The target is a protein from Osteoglossocephalai, a group of bony fishes, that contains an RNA recognition motif (RRM). Its site is a largely hydrophobic surface formed by two helices and a neighbouring strand, and the binder is a 119-residue nanobody. Every structure and outcome described here is computed, and none has been tested by experiment.

Target sequence: MNSNTHVIQVTNVSPSTTSEQMRTLFGFLGTIEELKLFPPDDSPLPVTSRVCFVKFLEAESVGVSQHLTNTVFVDRALIVVPFAEAKQPARVACS

Starting nanobody: QVQLVESGGGLVQAGGTLKLSCAASGSISSFFIMAWYRQAPGKQRELVASILRSGTTYYADSVKGRFTISKDNAENTLYLRMNSLKPEDTAVYYCKALDDSRDDHPVYWGQGTQVTVSS

The predicted pose of the binder on its target:
């Protein structure tokens, strides 16, 4: 399976996991341009899991990151998949 | 708390080979990931190569095909074999690890070892 994206989606993330922990982990696999964790670290929402999106400088990091799928981090196994990047310029151009 | 100590740096001519070692004071078998970083004068520290507990490796494009990361769990040592060295590889090389044996997943850094490649 090939991916032309620079973004991964990480699911099954423990609600105890912080954006800093995610940045530390995935920073070993490439240079991170952007990272977003939902809900954010300071959210009061009671959730059973979190979702993290990581944009890497290099597309190769997407492939390497997928090898973290089924790795227990904090208290549960991560699921790491490529995520198609939004076409930000296309949305702006259409409006 | 684990200490990481790099060795094997030195002065080498372009085209040469060096092997860096990073000795850990404790077990490395429980680390999620270990990596080599480098910092050239006036530049930010950059990831060079990493190795997952599973043995899967990542290499920065600038070193791919020339450098090999490996580890020996029995010796608690991470290695970086650097072939076909170029002047642009000149930097301080650092070992980094992410520990899985504790709930706070601490990060360990080595002190660095200097690699200088003369043309």
């Amino acid at each position: 399976m090939n991916s032309n994206t620079h973004v991964i989606q990480v699911t099954n993330v423990s609600p105890s996991t912080t954006s800093e922990q995610m940045r530390t982990l995935f920073g070993f696999l490439g240079t991170i341009e952007e990272l977003k964790l939902f809900p954010p670290d300071d959210s009061p929402l009671p959730v059973t899991s979190r979702v993290c999106f990581v944009k890497f400088l290099e597309a190769e990091s997407v492939g390497v990151s997928q090898h973290l799928t089924n790795t227990v981090f904090v208290d549960r196994a991560l699921i790491v998949v490529p995520f198609a990047e939004a076409k930000q310029p296309a949305r702006v151009a259409c409006s | 708390q684990v200490q990481l100590v790099e060795s094997g740096g030195g002065l080498v001519q372009a085209g040469g080979t060096l092997k860096l070692s990073c000795a850990a004071s404790g077990s490395i078998s429980s680390f999620f990931i270990m990596a080599w970083y480098r910092q050239a004068p006036g530049k930010q520290r950059e990831l060079v190569a990493s190795i997952l507990r599973s043995g899967t490796t990542y290499y920065a494009d600038s070193v791919k095909g020339r450098f090999t990361i490996s580890k020996d769990n029995a010796e608690n040592t991470l290695y970086l074999r650097m072939n076909s060295l170029k002047p642009e590889d000149t930097a301080v090389y650092y070992c980094k690890a992410l520990d899985d044996s504790r709930d706070d997943h601490p990060v360990y850094w080595g002190q660095g070892t200097q690699v200088t490649v003369s043309s």

Numbering is sequential along each chain and follows no antibody scheme. The target presents Leu25, Phe28 and Leu29 on one helix, Val64, His67 and Leu68 on the other, and Thr71 and Phe73 on the strand. Changes are always in the nanobody, and each mutant is compared with the baseline, the best design so far.

The first mutant, V107F in CDR3, is predicted to diminish binding. Val107 only grazes the target's Thr24, and with phenylalanine there the nanobody has no reliable placement. The ring may be too large for this margin of the site.

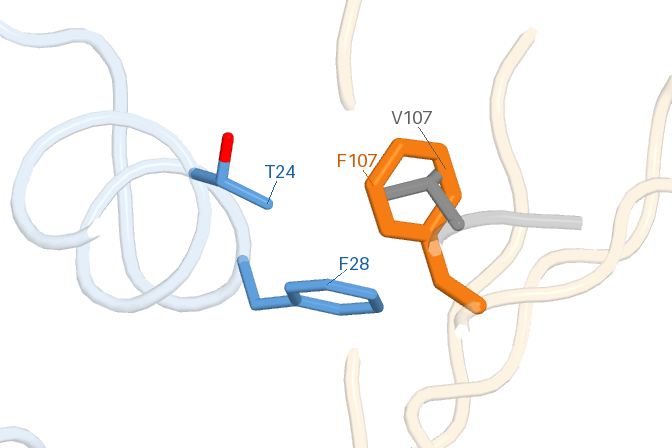
V107F beside the target's Thr24 and Phe28, with the old side chain in gray, the new one in orange and target residues in blue. Dashes in these pictures mark polar contacts in a single prediction; the text goes by what most predictions agree on, which may be fewer bonds.

With I33Q in CDR1 and H105F in CDR3, the modelled interface deteriorates sharply. Ile33 lies against the target's Phe28 and Leu29, and His105 against its Phe73, whereas the mutant has no dependable pose. A polar amide plausibly suits that hydrophobic patch poorly, although either change could be responsible.

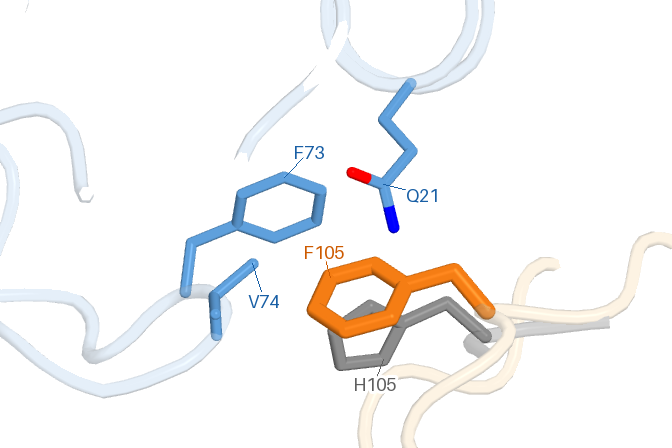
H105F laid onto the earlier pose, near the target's Gln21, Phe73 and Val74.

T57F in CDR2 is predicted to diminish binding. Both side chains merely brush the target's Val64. Elsewhere, the nanobody's Phe32 gains the target's Leu25 and Leu68 while its Leu52 loses His67, an exchange that does not clearly explain the result.

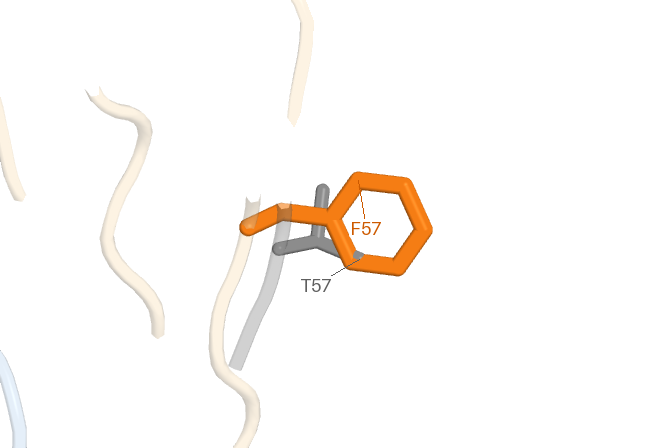
T57F, with no target residue close enough to be drawn.

When Y58F in CDR2 joins L98I and V107A in CDR3, the modelled interface deteriorates. Position 58 still meets the target's Leu29, Gly30 and Val64, position 98 still meets Leu25 and Phe28, and position 107 still skims Thr24. These unchanged contacts leave the decline unexplained.

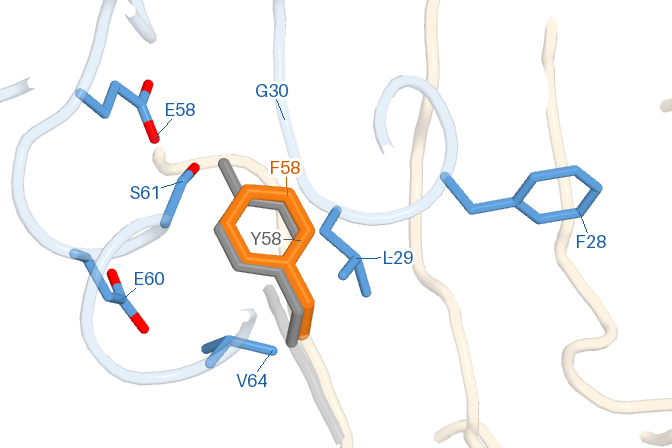
Y58F among target residues including Leu29, Gly30 and Val64.

L98T, alone in CDR3, is predicted to diminish binding greatly. Leu98 rests on the target's Leu25 and Phe28, and the threonine mutant cannot be placed with confidence. A shorter, partly polar side chain probably covers this nonpolar pair inadequately.

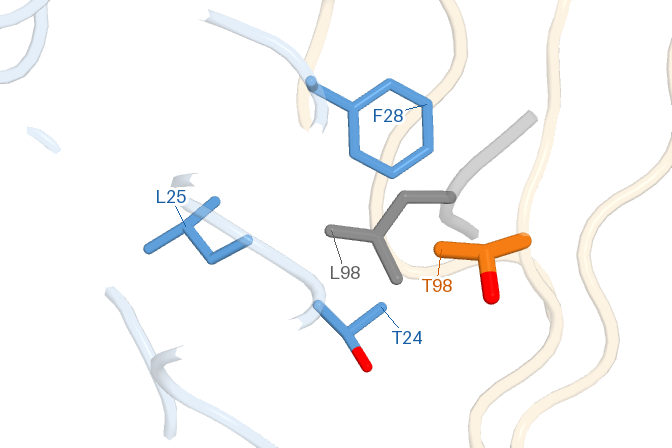
L98T near the target's Thr24, Leu25 and Phe28.

For P106V, also in CDR3, the modelled interface deteriorates severely. Pro106 has no persistent contact with the target, yet its replacement leaves the pose uncertain. Proline restricts the backbone, so it may hold the loop in a useful shape.

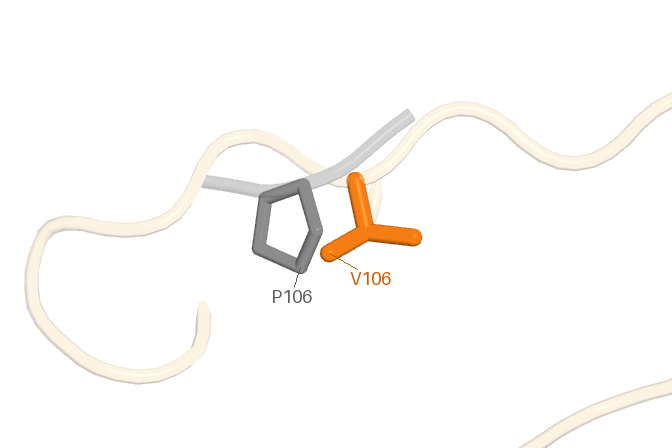
P106V, with no target residue near enough to appear.

At the adjacent position, H105G is predicted to diminish binding. The histidine ring lies against the target's Phe73, whereas glycine only just reaches Gln21. The nanobody's Asp100 takes up contact with Phe73, apparently without making up for the ring, and its Leu47 loses the target's Gly30.

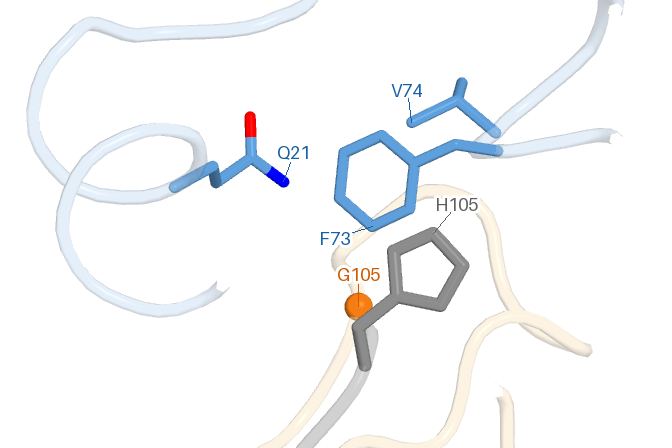
H105G with the target's Gln21, Phe73 and Val74.

The combination of T56F and Y58D in CDR2 with V107S in CDR3 is predicted to diminish binding substantially. In the baseline, Thr56 meets the target's His67, Tyr58 covers Leu29, Gly30 and Val64, and Val107 grazes Thr24. No convincing pose remains. Trading a ring for a negative charge near the target's Glu60 is one possible cause, but no change is isolated.

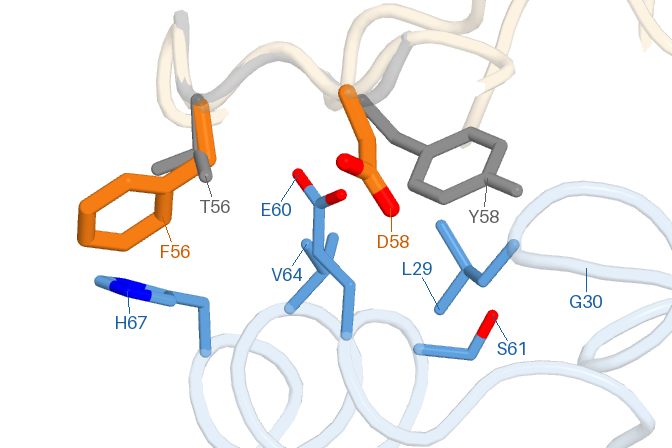
Y58D and T56F laid onto the earlier pose, near the target's Leu29, Glu60, Val64 and His67.

With K96W in CDR3, the modelled interface deteriorates markedly. Lys96 lies against the target's Phe28, and tryptophan leaves the complex poorly defined. Lysine offers a flexible hydrocarbon stem with a charged tip, which a rigid ring may be unable to imitate.

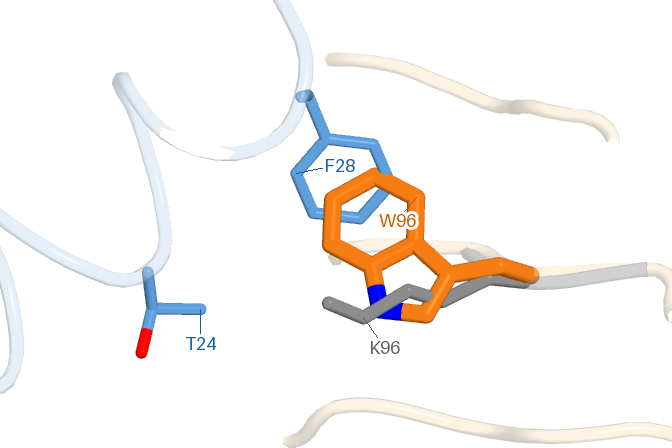
K96W laid onto the earlier pose, beside the target's Thr24 and Phe28.

F32L and I33L in CDR1, together with V107A in CDR3, are predicted to boost binding, and this mutant becomes the baseline. Position 32 keeps the target's Thr71 but loses Phe73, position 33 retains Phe28 and Leu29, and position 107 still grazes Thr24. Leucine may fit better than isoleucine at 33, but the contacts neither explain the gain nor assign it to one change.

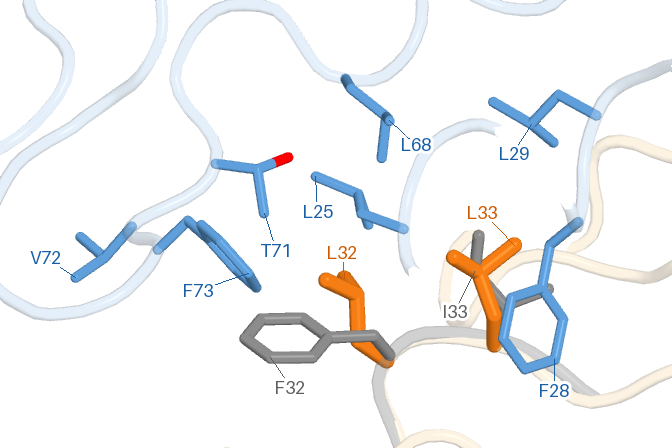
F32L and I33L facing target residues including Phe28, Leu29, Thr71 and Phe73.

With S50F in CDR2, the modelled interface improves, and the change is carried forward. Ser50 forms a hydrogen bond to the backbone of the target's Phe28, whereas phenylalanine contacts Leu29, Val64 and His67, spanning both helices. The added nonpolar surface probably outweighs the lost bond.

The pose also shifts. The nanobody's framework residue Tyr37 moves its hydrogen bond from the backbone of the target's Gly27 to that of Phe28, and its Leu47 leaves Phe28 and Leu29. Its Tyr58 gains the target's His67, and its Asp103 forms a backbone hydrogen bond with Gln21.

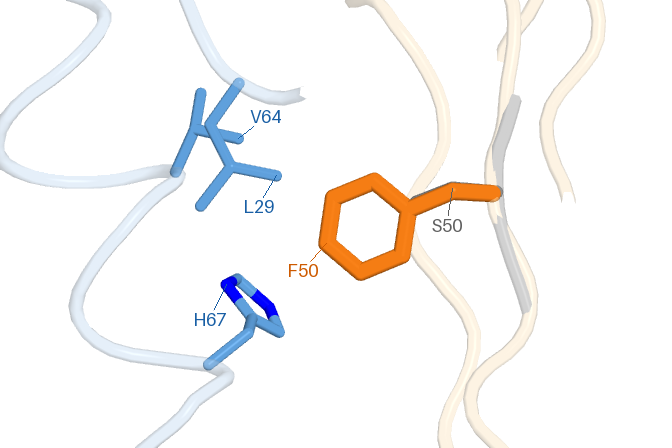
S50F with the old binder laid onto the new pose, beside the target's Leu29, Val64 and His67.

K96Y in CDR3 is predicted to diminish binding strongly. Lys96 still adjoins the target's Phe28 in the shifted pose, and tyrosine, like tryptophan, yields no trustworthy arrangement. This again suggests that lysine's shape or charge matters.

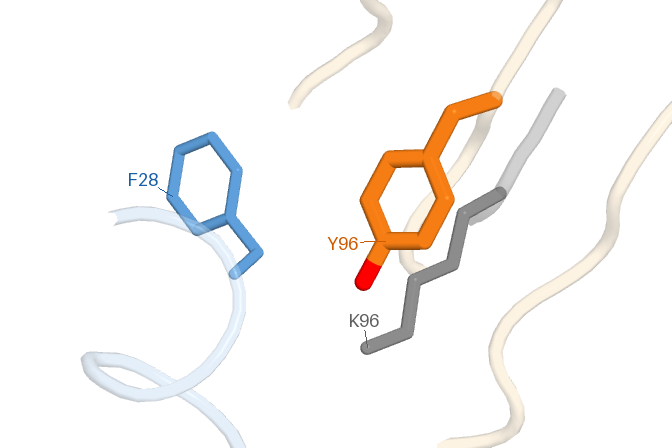
K96Y next to the target's Phe28.

For L32F, which restores the original CDR1 residue, the modelled interface improves, giving a new baseline. Leucine at this point touches the target's Thr71 and Phe73, while phenylalanine adds Leu25, Leu68 and Val72, seemingly filling the space between helices and strand. The nanobody's Phe50 also gains the target's Leu68, its Leu52 gains Thr71, and its Arg53 bonds to the backbone of Val72. F32L may therefore have contributed nothing to the earlier gain, although the pose has since moved.

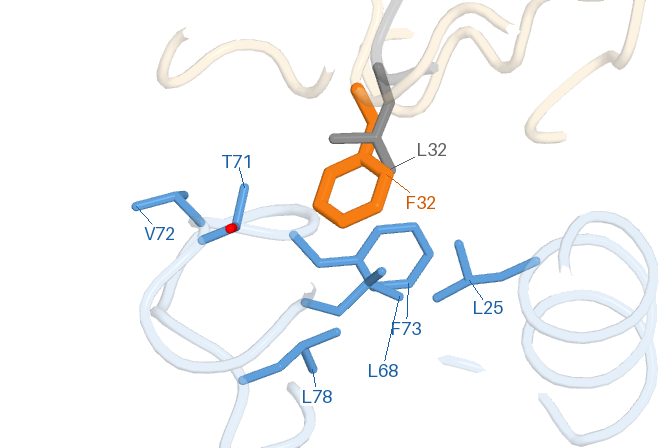
L32F among the target's Leu25, Leu68, Thr71, Val72, Phe73 and Leu78.

R53W and S54Y in CDR2, with H105W in CDR3, are predicted to diminish binding greatly. Arg53 touches the target's Thr71 and bonds to the Val72 backbone, Ser54 skims Thr71, and His105 meets Gln21 and Phe73. The mutant has no secure pose, perhaps because three bulky rings together crowd the strand.

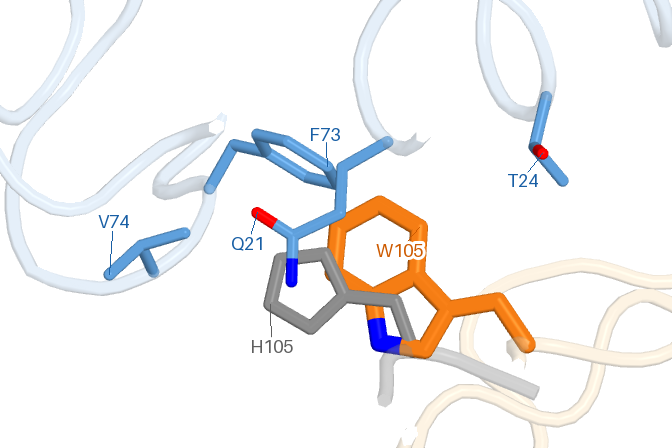
H105W near the target's Gln21, Thr24, Phe73 and Val74.

With F50N in CDR2, the modelled interface deteriorates severely. Phe50 contacts the target's Leu29, Val64, His67 and Leu68, and asparagine leaves the placement unresolved. A small amide presumably cannot supply the packing on which the shifted pose relies.

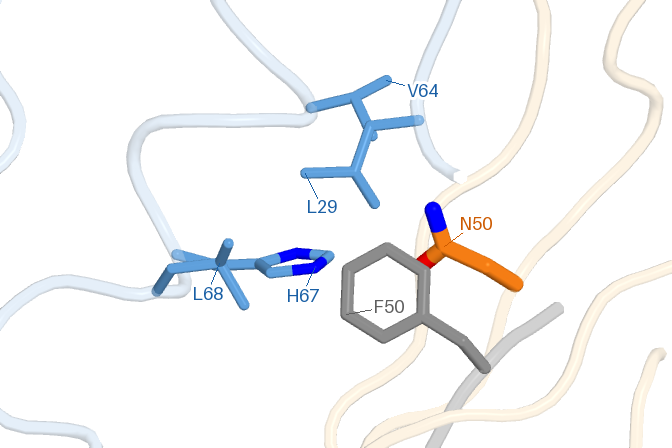
F50N facing the target's Leu29, Val64, His67 and Leu68.

A35V in CDR1 and A107V in CDR3 are predicted to boost binding, and both enter the baseline. Ala35 scarcely reaches the target's Phe28, whereas valine sits against it, and position 107 contacts the same ring before and after. A little extra hydrophobic bulk probably tightens the enclosure of Phe28, though the two contributions cannot be separated.

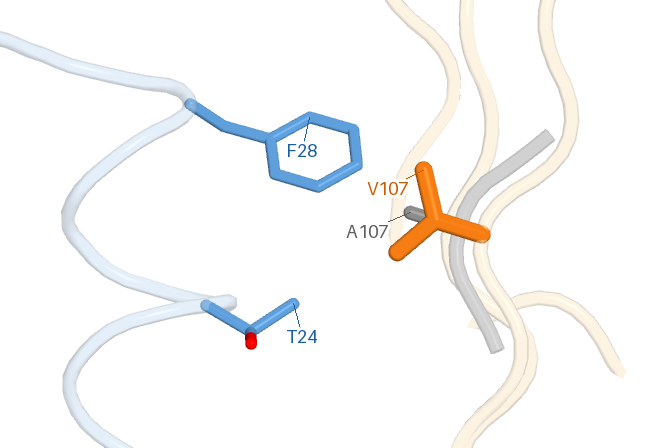
A107V beside the target's Thr24 and Phe28.

When L52R in CDR2 accompanies K96L and A97M in CDR3, the modelled interface deteriorates sharply. Leu52 lies against the target's Leu68 and Thr71, Lys96 meets Phe28, and Ala97 grazes it. The mutant has no credible pose. Placing a charge against Leu68 and removing the lysine are both plausible causes.

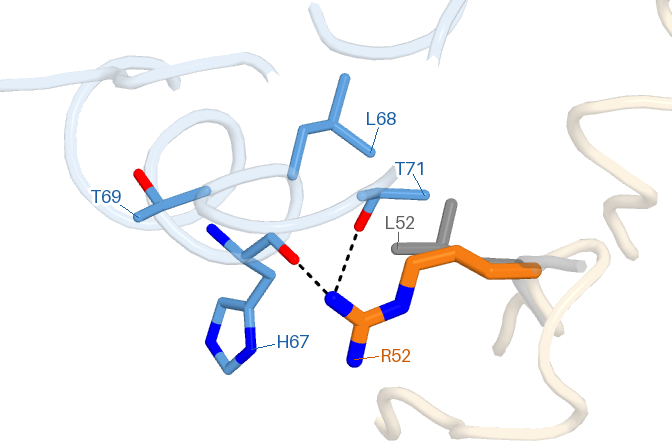
L52R near the target's His67, Leu68, Thr69 and Thr71.

F50Y in CDR2, with K96F and A97W in CDR3, is predicted to diminish binding substantially. Tyr50 keeps the target's Leu29, His67 and Leu68, and trades packing against Val64 for a hydrogen bond to its backbone. Phe96 retains the target's Phe28, while position 97 loses its faint contact with that ring. The contacts do not account for so large a decline, although every mutant lacking Lys96 fares badly.

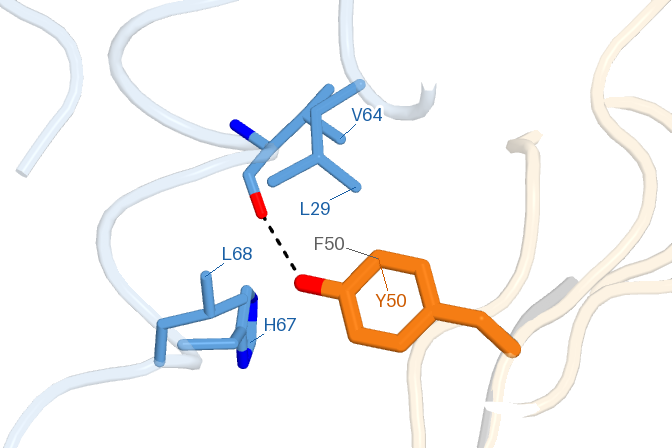
F50Y with the target's Leu29, Val64, His67 and Leu68.

The best design is thus the baseline established by A35V and A107V. It differs from the start by I33L, A35V and S50F, and its modelled interface is confident and greatly improved.

Final nanobody: QVQLVESGGGLVQAGGTLKLSCAASGSISSFFLMVWYRQAPGKQRELVAFILRSGTTYYADSVKGRFTISKDNAENTLYLRMNSLKPEDTAVYYCKALDDSRDDHPVYWGQGTQVTVSS

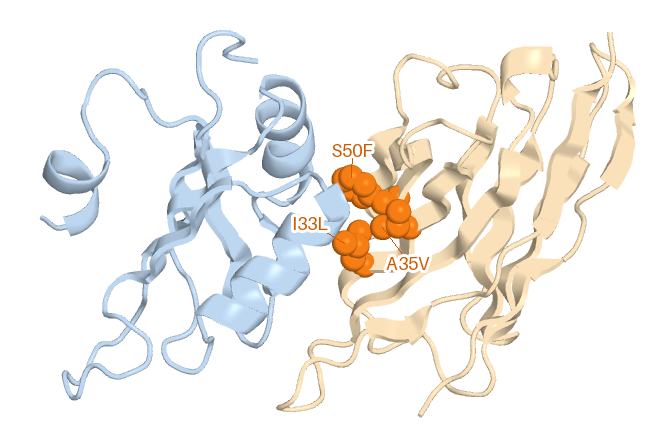
The whole final complex, with the target in pale blue, the binder in pale orange and the side chains that differ from the start as orange spheres.

For this target, the predictions favor a binder that surrounds Phe28 with modest aliphatic side chains, here Leu33, Val35, Leu98 and Val107, together with Lys96 and a backbone hydrogen bond from Tyr37. They also favor two phenylalanines, one at binder position 50 against the target's Leu29, Val64, His67 and Leu68, and one at position 32 reaching from Leu25 and Leu68 to the strand. His105 is preferred against the target's Phe73 and Pro106 within CDR3, while Leu52, Arg53 and Tyr58 are retained on less direct evidence. The changes to avoid are small polar residues at 50 or 98, replacement of Lys96, and added aromatic bulk at peripheral positions such as 57 and 107.